Nanobody mutations against coenzyme PQQ synthesis protein D

An arginine projects from a strand of the target, coenzyme PQQ synthesis protein D from an unclassified Chloroflexota bacterium, beside helices bearing both hydrophobic and charged side chains. All structures and outcomes here are computed, with nothing measured in a lab.

Target sequence: MQLSDTPRRAHSVVSRLLDGEAVLVHPAQGKVRVLNSVGARIWELVDGQRSIEEIARLIAQEYEVGLSQAEADALAFCLDLSGRGLLD

Starting nanobody: QVQLVESGGGLVRTGGSLRLSCAASGSVSSHDDTKWYRQAPGLQREWIATIVGPFSVDYASSVEGRFTGSRENEETVYLYLNNLEPEDTAVYYCEVEIFLSPESYWGQGTQVTVSS

In silico complex, binder last:
């Protein structure tokens, strides 16, 4: 997975916003994932049309963190989502 | 090498709350997963939650809504146990899985006892 990739949320995943956090349910897995505010924002931006680099830039700006850290965090987050079947 | 120490267990009455911690020493990262398990006497070890990196927590349905996981920093995560019931009595363990590696490490456990 690379900064140039344009990941997309899996169509089968149901998600809902709750108090600025996201709750994700994958129908086949029987687990509940809760994303904090930053994770929820990244999840929203993973729409198949933004690169991970673009997502990281937005996160760095919105949460006042360094770009290198935002890139590392977005890459790791998307890699984990992919490994869990939460991305298409 | 990573060493883990769970703490925060104890005796609490039904309806009470505890905060467990899992403190790591050694080479750890905020992207490592910290898993929480529990084992009651005579039962199999049960996965209950995973703090996944800095942004997410996975919960087993049995504890969702009552337990909350959070990351304090690269070395320390917490598990908040709320509305405790006698069936929550168990030894609670943490496991750290190293990001992008097959390596994982376990703590020795902390006892939680919920009295009626």
């Amino acid at each position: 997975m690379q900064l140039s990739d344009t990941p997309r949320r899996a169509h089968s995943v149901v998600s809902r916003l709750l108090d600025g956090e996201a709750v994700l349910v994958h129908p086949a897995q029987g687990k509940v994932r809760v994303l904090n505010s930053v994770g929820a924002r990244i999840w929203e931006l993973v729409d198949g049309q933004r690169s991970i680099e673009e997502i990281a830039r937005l996160i760095a700006q919105e949460y006042e963190v360094g770009l290198s850290q935002a890139e590392a965090d977005a890459l790791a987050f998307c890699l984990d989502l992919s490994g869990r079947g939460l991305l298409d | 090498q990573v060493q883990l120490v769970e703490s925060g267990g104890g005796l609490v009455r039904t309806g009470g709350s505890l905060r467990l911690s899992c403190a790591a020493s050694g080479s750890v990262s905020s992207h490592d997963d910290t898993k929480w398990y529990r084992q009651a006497p005579g039962l199999q070890r049960e996965w209950i939650a995973t703090i996944v990196g800095p942004f997410s927590v996975d919960y087993a349905s049995s504890v969702e809504g009552r337990f909350t996981g959070s990351r304090e920093n690269e070395e320390t995560v917490y598990l908040y146990l709320n509305n405790l019931e006698p069936e929550d009595t168990a030894v609670y363990y943490c496991e750290v899985e190293i990001f992008l590696s097959p390596e994982s490490y376990w703590g020795q456990g902390t006892q939680v006892t919920v009295s009626s």

Numbering is sequential along each chain. Each mutant of the nanobody is made from, and compared with, the working design, meaning the best so far.

1. Is Phe99Tyr, where the binder's CDR3 touches target Ala76 and Leu79, predicted to bind better, worse or equally well? Better, and it becomes the working design. Tyr99 keeps Ala76 but leaves Leu79, and binder Val52 loses target Arg33. The hydroxyl may suit a partly exposed position, though the contacts don't explain the gain.

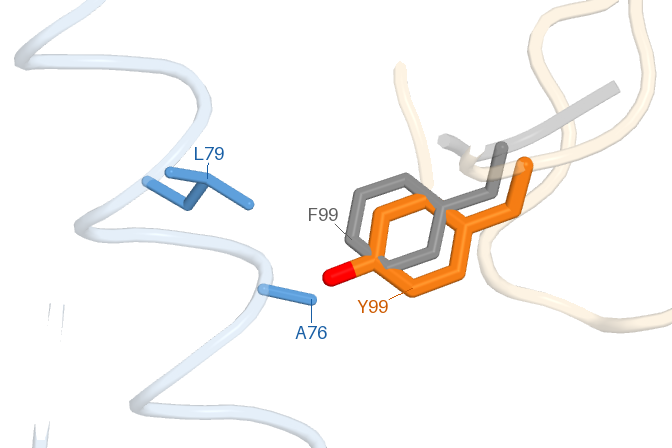
Phe99Tyr beside target Ala76 and Leu79, with the old side chain gray, the new one orange and target residues blue. The close-ups each come from a single predicted structure, whose polar contacts are dashed; the text counts only contacts that most of the models share.

2. Binder Phe55, in CDR2, shares a backbone hydrogen bond with target Asn36 and nestles among Asn36, Val38, Gly39, Ile42, Asp73 and Phe77. Should I expect Phe55Met to boost binding? No, expect little change, so Phe55 stays. Methionine keeps all these contacts, suggesting that a long, flexible hydrophobic chain can stand in for the ring.

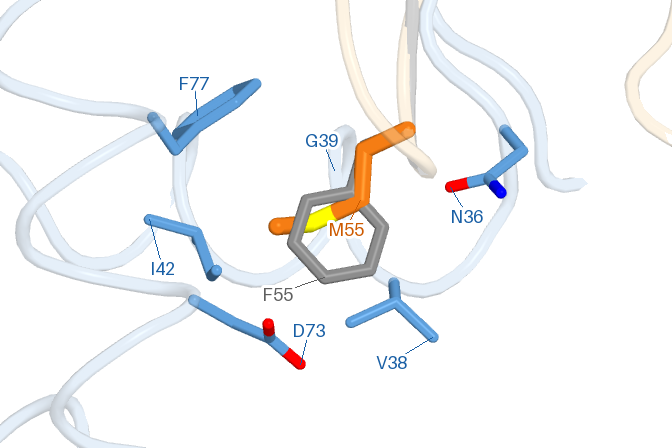
Phe55Met with target Asn36, Val38, Gly39, Ile42, Asp73 and Phe77.

3. How does binding shift, if at all, with Val52Tyr, where the binder's CDR2 rests against target Asp80? Predicted binding shifts sharply downward. The mutant cannot be placed reliably on the target, perhaps because the ring needs more room than valine leaves.

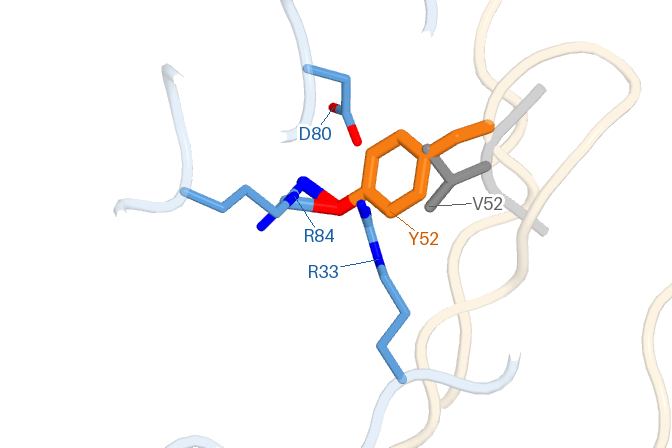
Val52Tyr with target Arg33, Asp80 and Arg84.

4. If the binder carried Phe55Ile, replacing the ring amid target Val38, Ile42 and Phe77, would binding get stronger? No, it is predicted to weaken greatly. No dependable complex emerges. Isoleucine is hydrophobic like methionine, but it branches next to the backbone and may fit this pocket poorly.

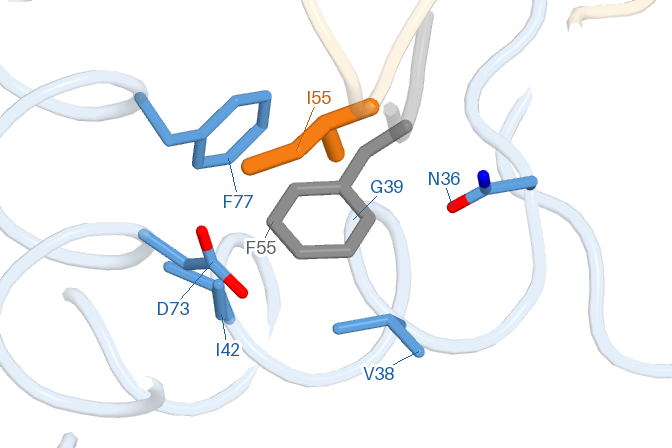
Phe55Ile with target Val38, Gly39, Ile42 and Phe77.

5. Binder His31, in CDR1, touches target Ala72 and Ala76 and hydrogen-bonds to Asp73. Is His31Ile better, worse or equivalent? Far worse in predicted binding. Ile31 holds no consistent contact, binder Tyr99 loses target Ala76, and binder Asp33 moves away from target Asp80. Histidine's hydrogen bond probably helps anchor the binder on this helix.

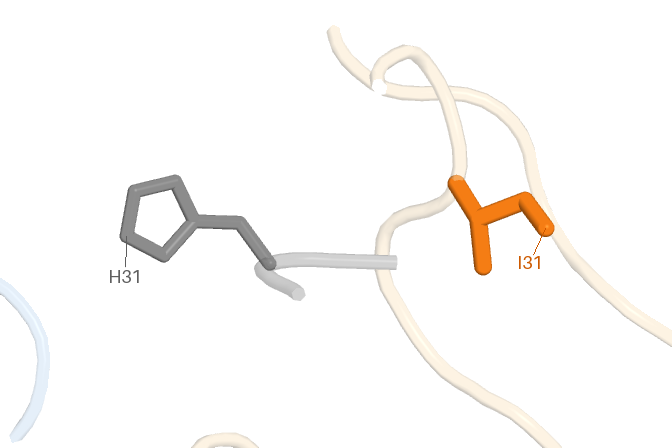
His31Ile, with the old binder laid onto the new pose.

6. Should I expect a boost from Val57Ile, where the binder's CDR2 backbone pairs with that of target Val34? No, expect about the same binding, so Val57 stays. The hydrogen bond persists, plausibly because both branched residues favor an extended strand.

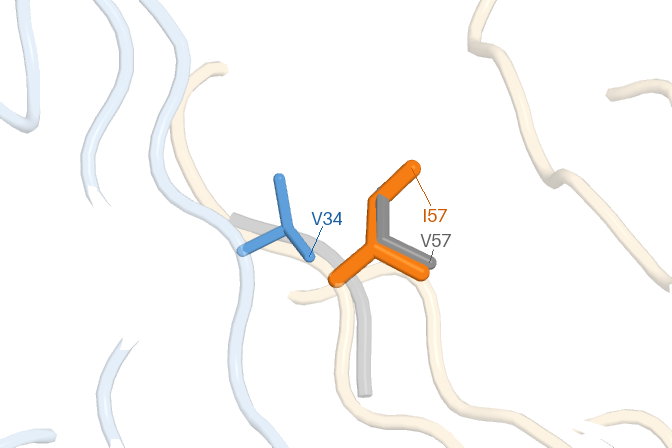
Val57Ile with target Val34.

7. Binder Ser56, in CDR2, lies against target Arg33 and Leu35. Which way, if any, does Ser56Asp move binding? Steeply downward in the prediction, which finds no trustworthy placement. Despite the nearby arginine, burying a carboxylate beside Leu35 is probably costly.

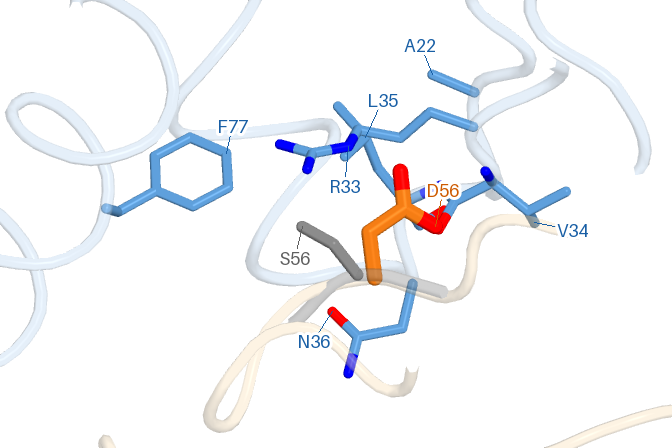
Ser56Asp laid onto the earlier design's pose, with target Arg33, Leu35 and Phe77.

8. If the binder carried Tyr99His, changing the ring that touches target Ala76, would it bind more strongly? No, it is predicted to bind more weakly. His99 finds no lasting partner, and binder His31 loses target Ala72. A smaller, more polar ring may cover the helix less well than tyrosine or phenylalanine.

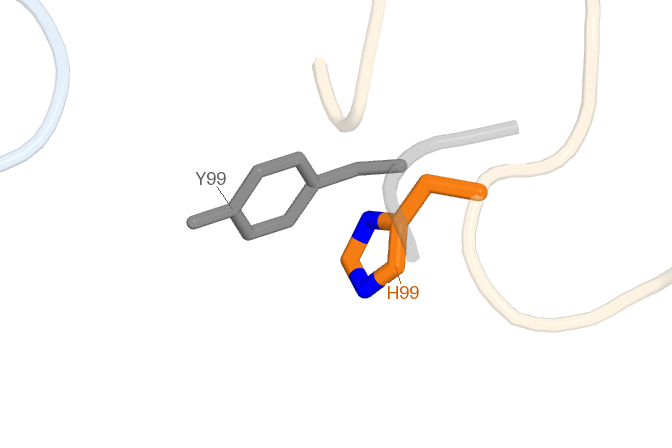
Tyr99His, with the old binder laid onto the new pose.

9. Does Ser56Ala, at the serine touching target Arg33 and Leu35, make a better, worse or equivalent binder? A better one by prediction, and it joins Phe99Tyr in the working design. Ala56 touches only Arg33, which binder Val52 also regains. Shedding the hydroxyl may suit a cramped, partly hydrophobic spot.

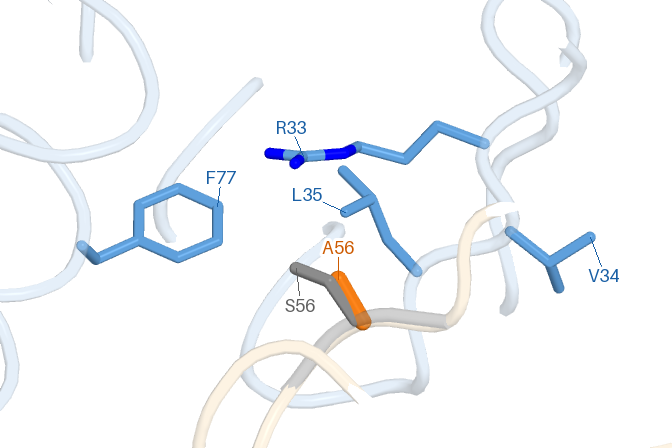
Ser56Ala with target Arg33, Val34, Leu35 and Phe77.

10. Should I expect Val57Pro, at the backbone link to target Val34, to boost binding? No, expect a steep decline. The binder's position becomes uncertain. Proline lacks an amide hydrogen and constrains the backbone, so it probably disrupts the strand pairing.

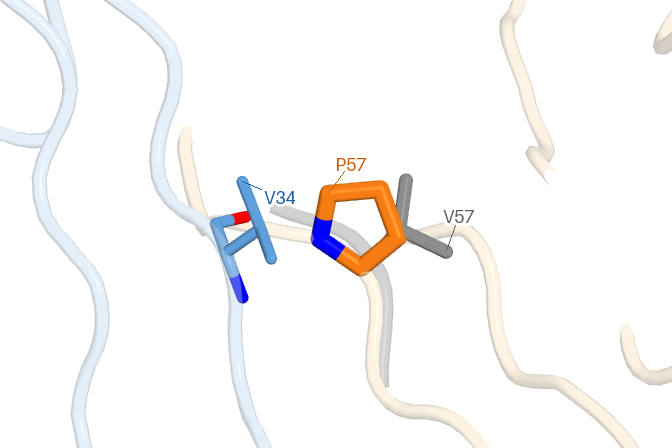
Val57Pro laid onto the earlier design's pose, with target Val34.

11. How does binding respond to Ala56Tyr, at the alanine resting on target Arg33? Computed binding falls a long way. No convincing arrangement is found, probably because a position that takes serine or alanine cannot house a large ring.

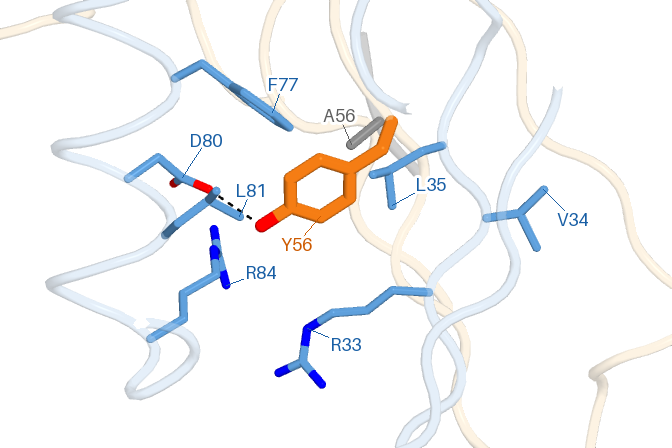
Ala56Tyr with target Arg33, Leu35, Phe77, Asp80 and Arg84.

12. With Phe55Val, in the target pocket around Val38, Ile42 and Phe77, would binding strengthen? No, it is modelled as much weaker. Val55 keeps the backbone bond but no longer packs against target Asn36, Ile42 or Asp73, although binder Asp58 gains a salt bridge to target Arg84. Valine seems too short to fill the pocket.

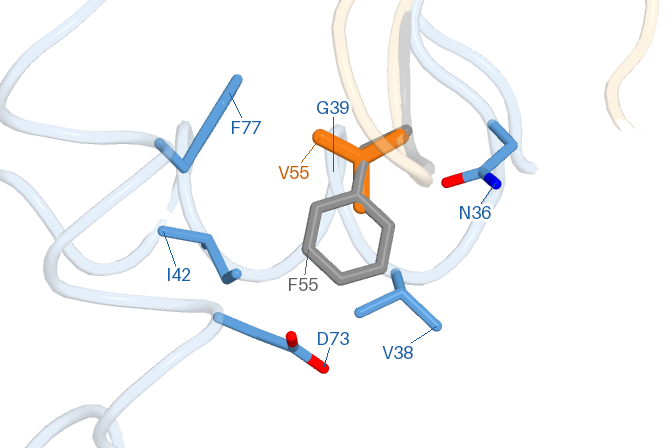
Phe55Val with target Asn36, Val38, Ile42, Asp73 and Phe77.

13. Binder Asp58, in CDR2, leans on target Arg33 and forms a salt bridge with it. Is Asp58Trp better, worse or equivalent? Its predicted binding is far worse, with no reliable pose. The lost charge pair, the added bulk or both could be responsible.

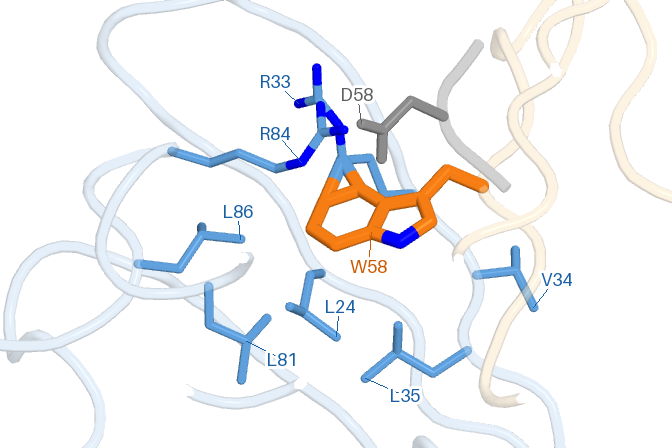
Asp58Trp with target Leu24, Arg33, Leu35 and Arg84.

14. Should I expect tighter binding from Val57Trp, opposite target Val34 in the paired strands? No, expect a large drop. The backbone bond survives and binder Asp58 gains a salt bridge to target Arg84, but binder His31 loses target Ala72 and Ala76, and binder Val52 loses target Arg33. The bulky indole may tilt the binder.

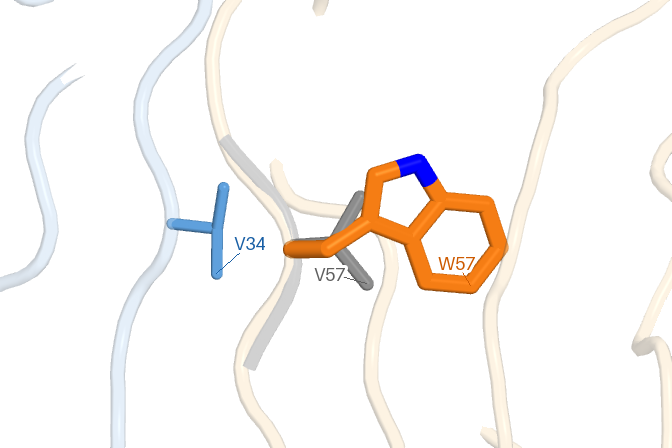
Val57Trp with target Val34.

15. Binder Pro54, in CDR2, makes a backbone hydrogen bond to target Asn36. How does binding shift, if at all, with Pro54Leu? It is predicted to shift upward, and the working design takes the mutation. Leu54 keeps the bond and adds a contact with target Asp73. That packing, or a freer backbone, may explain the gain.

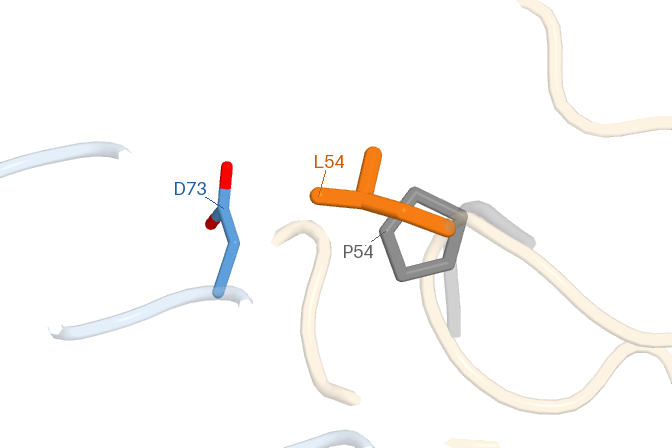
Pro54Leu with target Asp73.

16. If the binder carried Phe55Glu, at the ring touching target Val38, Ile42 and Phe77, would it hold more tightly? No, its predicted hold is far weaker. The complex is left unresolved, probably because a negative charge suits neither the hydrophobic pocket nor neighboring target Asp73.

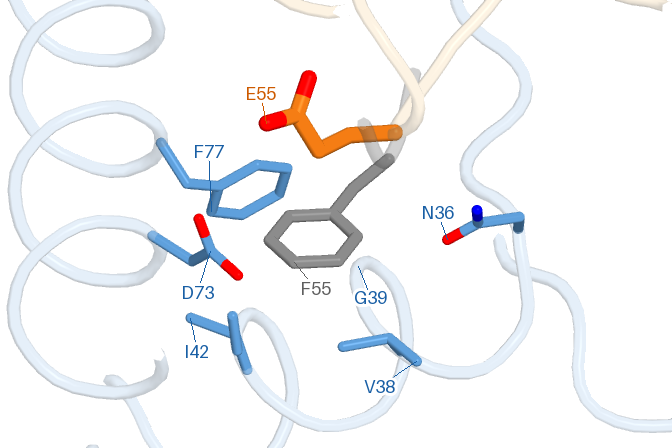
Phe55Glu with target Val38, Ile42, Asp73 and Phe77.

17. Is His31Leu, at the histidine touching target Ala72, Asp73 and Ala76, better, worse or equivalent? Far worse in computed binding. Leu31 retains only Ala76, while binder Ser61 gains a backbone hydrogen bond with target Gly30. Like isoleucine, leucine cannot replace the side-chain bond to Asp73, which likely accounts for the loss.

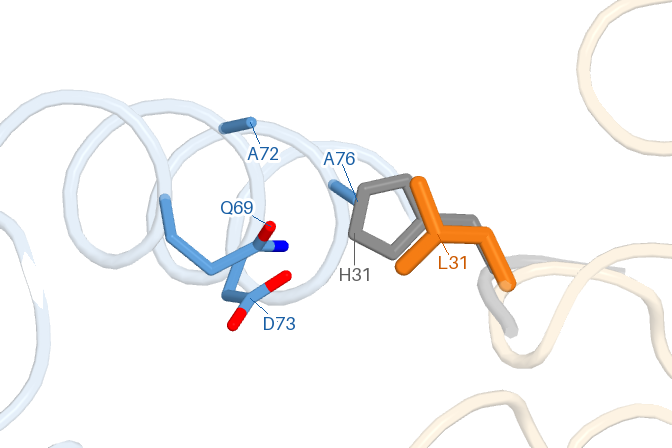
His31Leu with target Gln69, Ala72, Asp73 and Ala76.

18. Binder Phe55, now flanked by Leu54 and Ala56, still contacts target Val38, Ile42 and Phe77. Should I expect Phe55Ile to boost binding in this setting? No, expect a severe decline again. The pose is once more uncertain, suggesting that the new neighbors do not relieve a mismatch in shape.

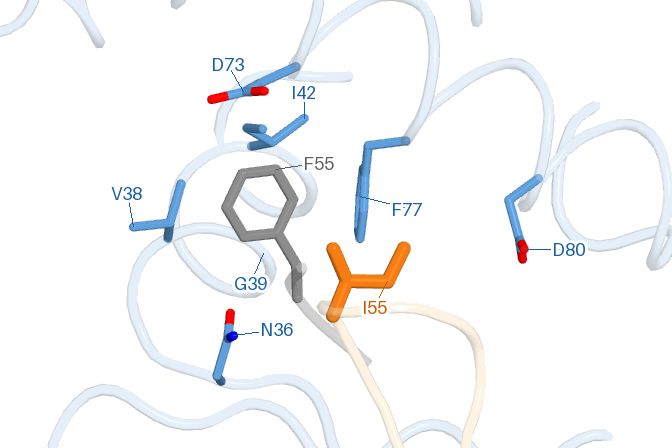
Phe55Ile with target Val38, Ile42, Phe77 and Asp80.

19. Where does binding go with Val52Gln, at the valine touching target Arg33 and Asp80? Far downward, according to the prediction. Yet Gln52 hydrogen-bonds to target Arg33, Asp80 and Arg84, and binder Asp58 gains a salt bridge to that same Arg84. These contacts don't explain the loss, though crowding or the cost of burying polar groups might.

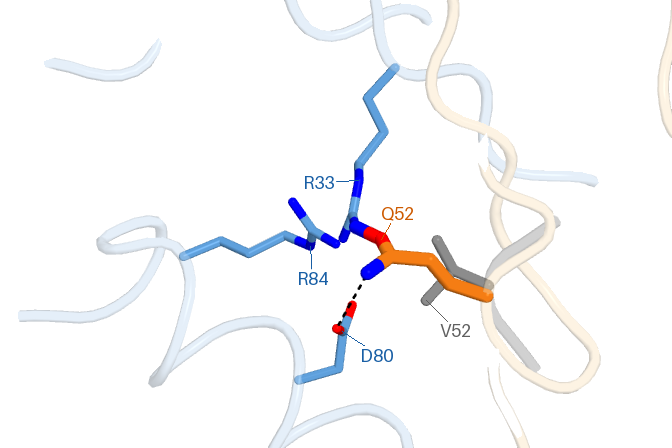
Val52Gln with target Arg33, Asp80 and Arg84.

The best design overall carries Pro54Leu+Ser56Ala+Phe99Tyr and is predicted to bind far better than the starting nanobody, with a confidently modelled interface.

Final sequence: QVQLVESGGGLVRTGGSLRLSCAASGSVSSHDDTKWYRQAPGLQREWIATIVGLFAVDYASSVEGRFTGSRENEETVYLYLNNLEPEDTAVYYCEVEIYLSPESYWGQGTQVTVSS

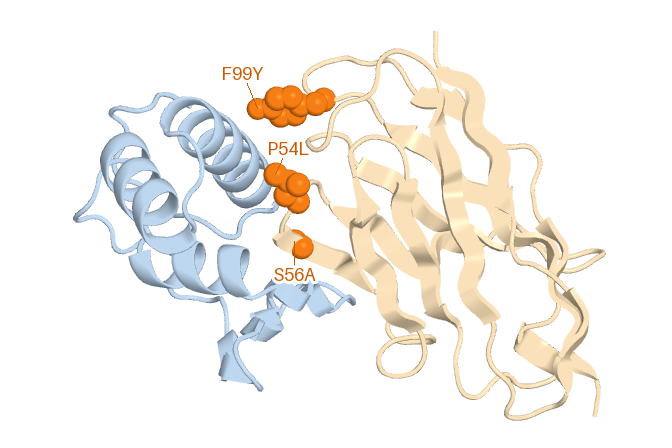
The whole final complex, with the target pale blue, the binder pale orange and side chains that differ from the start as orange spheres.

The predictions favor a binder whose CDR2 runs along the target's strand, with the backbones of binder Phe55, Val57 and Tyr59 bonding to target Asn36, Val34 and Val32. Binder position 55 needs phenylalanine or methionine to fill the adjoining pocket, and 57 needs valine or isoleucine. Around them, the favored binder residues are a compact valine at 52, leucine at 54, a tiny alanine at 56 and aspartate at 58 to pair with target Arg33. On the helix, binder His31 supplies a hydrogen bond to target Asp73, and tyrosine does best of the rings tried at binder position 99.

The predictions argue against isoleucine, valine or glutamate at binder position 55, large aromatics at 52, 56, 57 or 58, glutamine at 52, aspartate at 56, proline at 57, aliphatic replacements at 31 and histidine at 99. Fit appears to matter more than extra polar contacts, which can accompany much weaker predicted binding.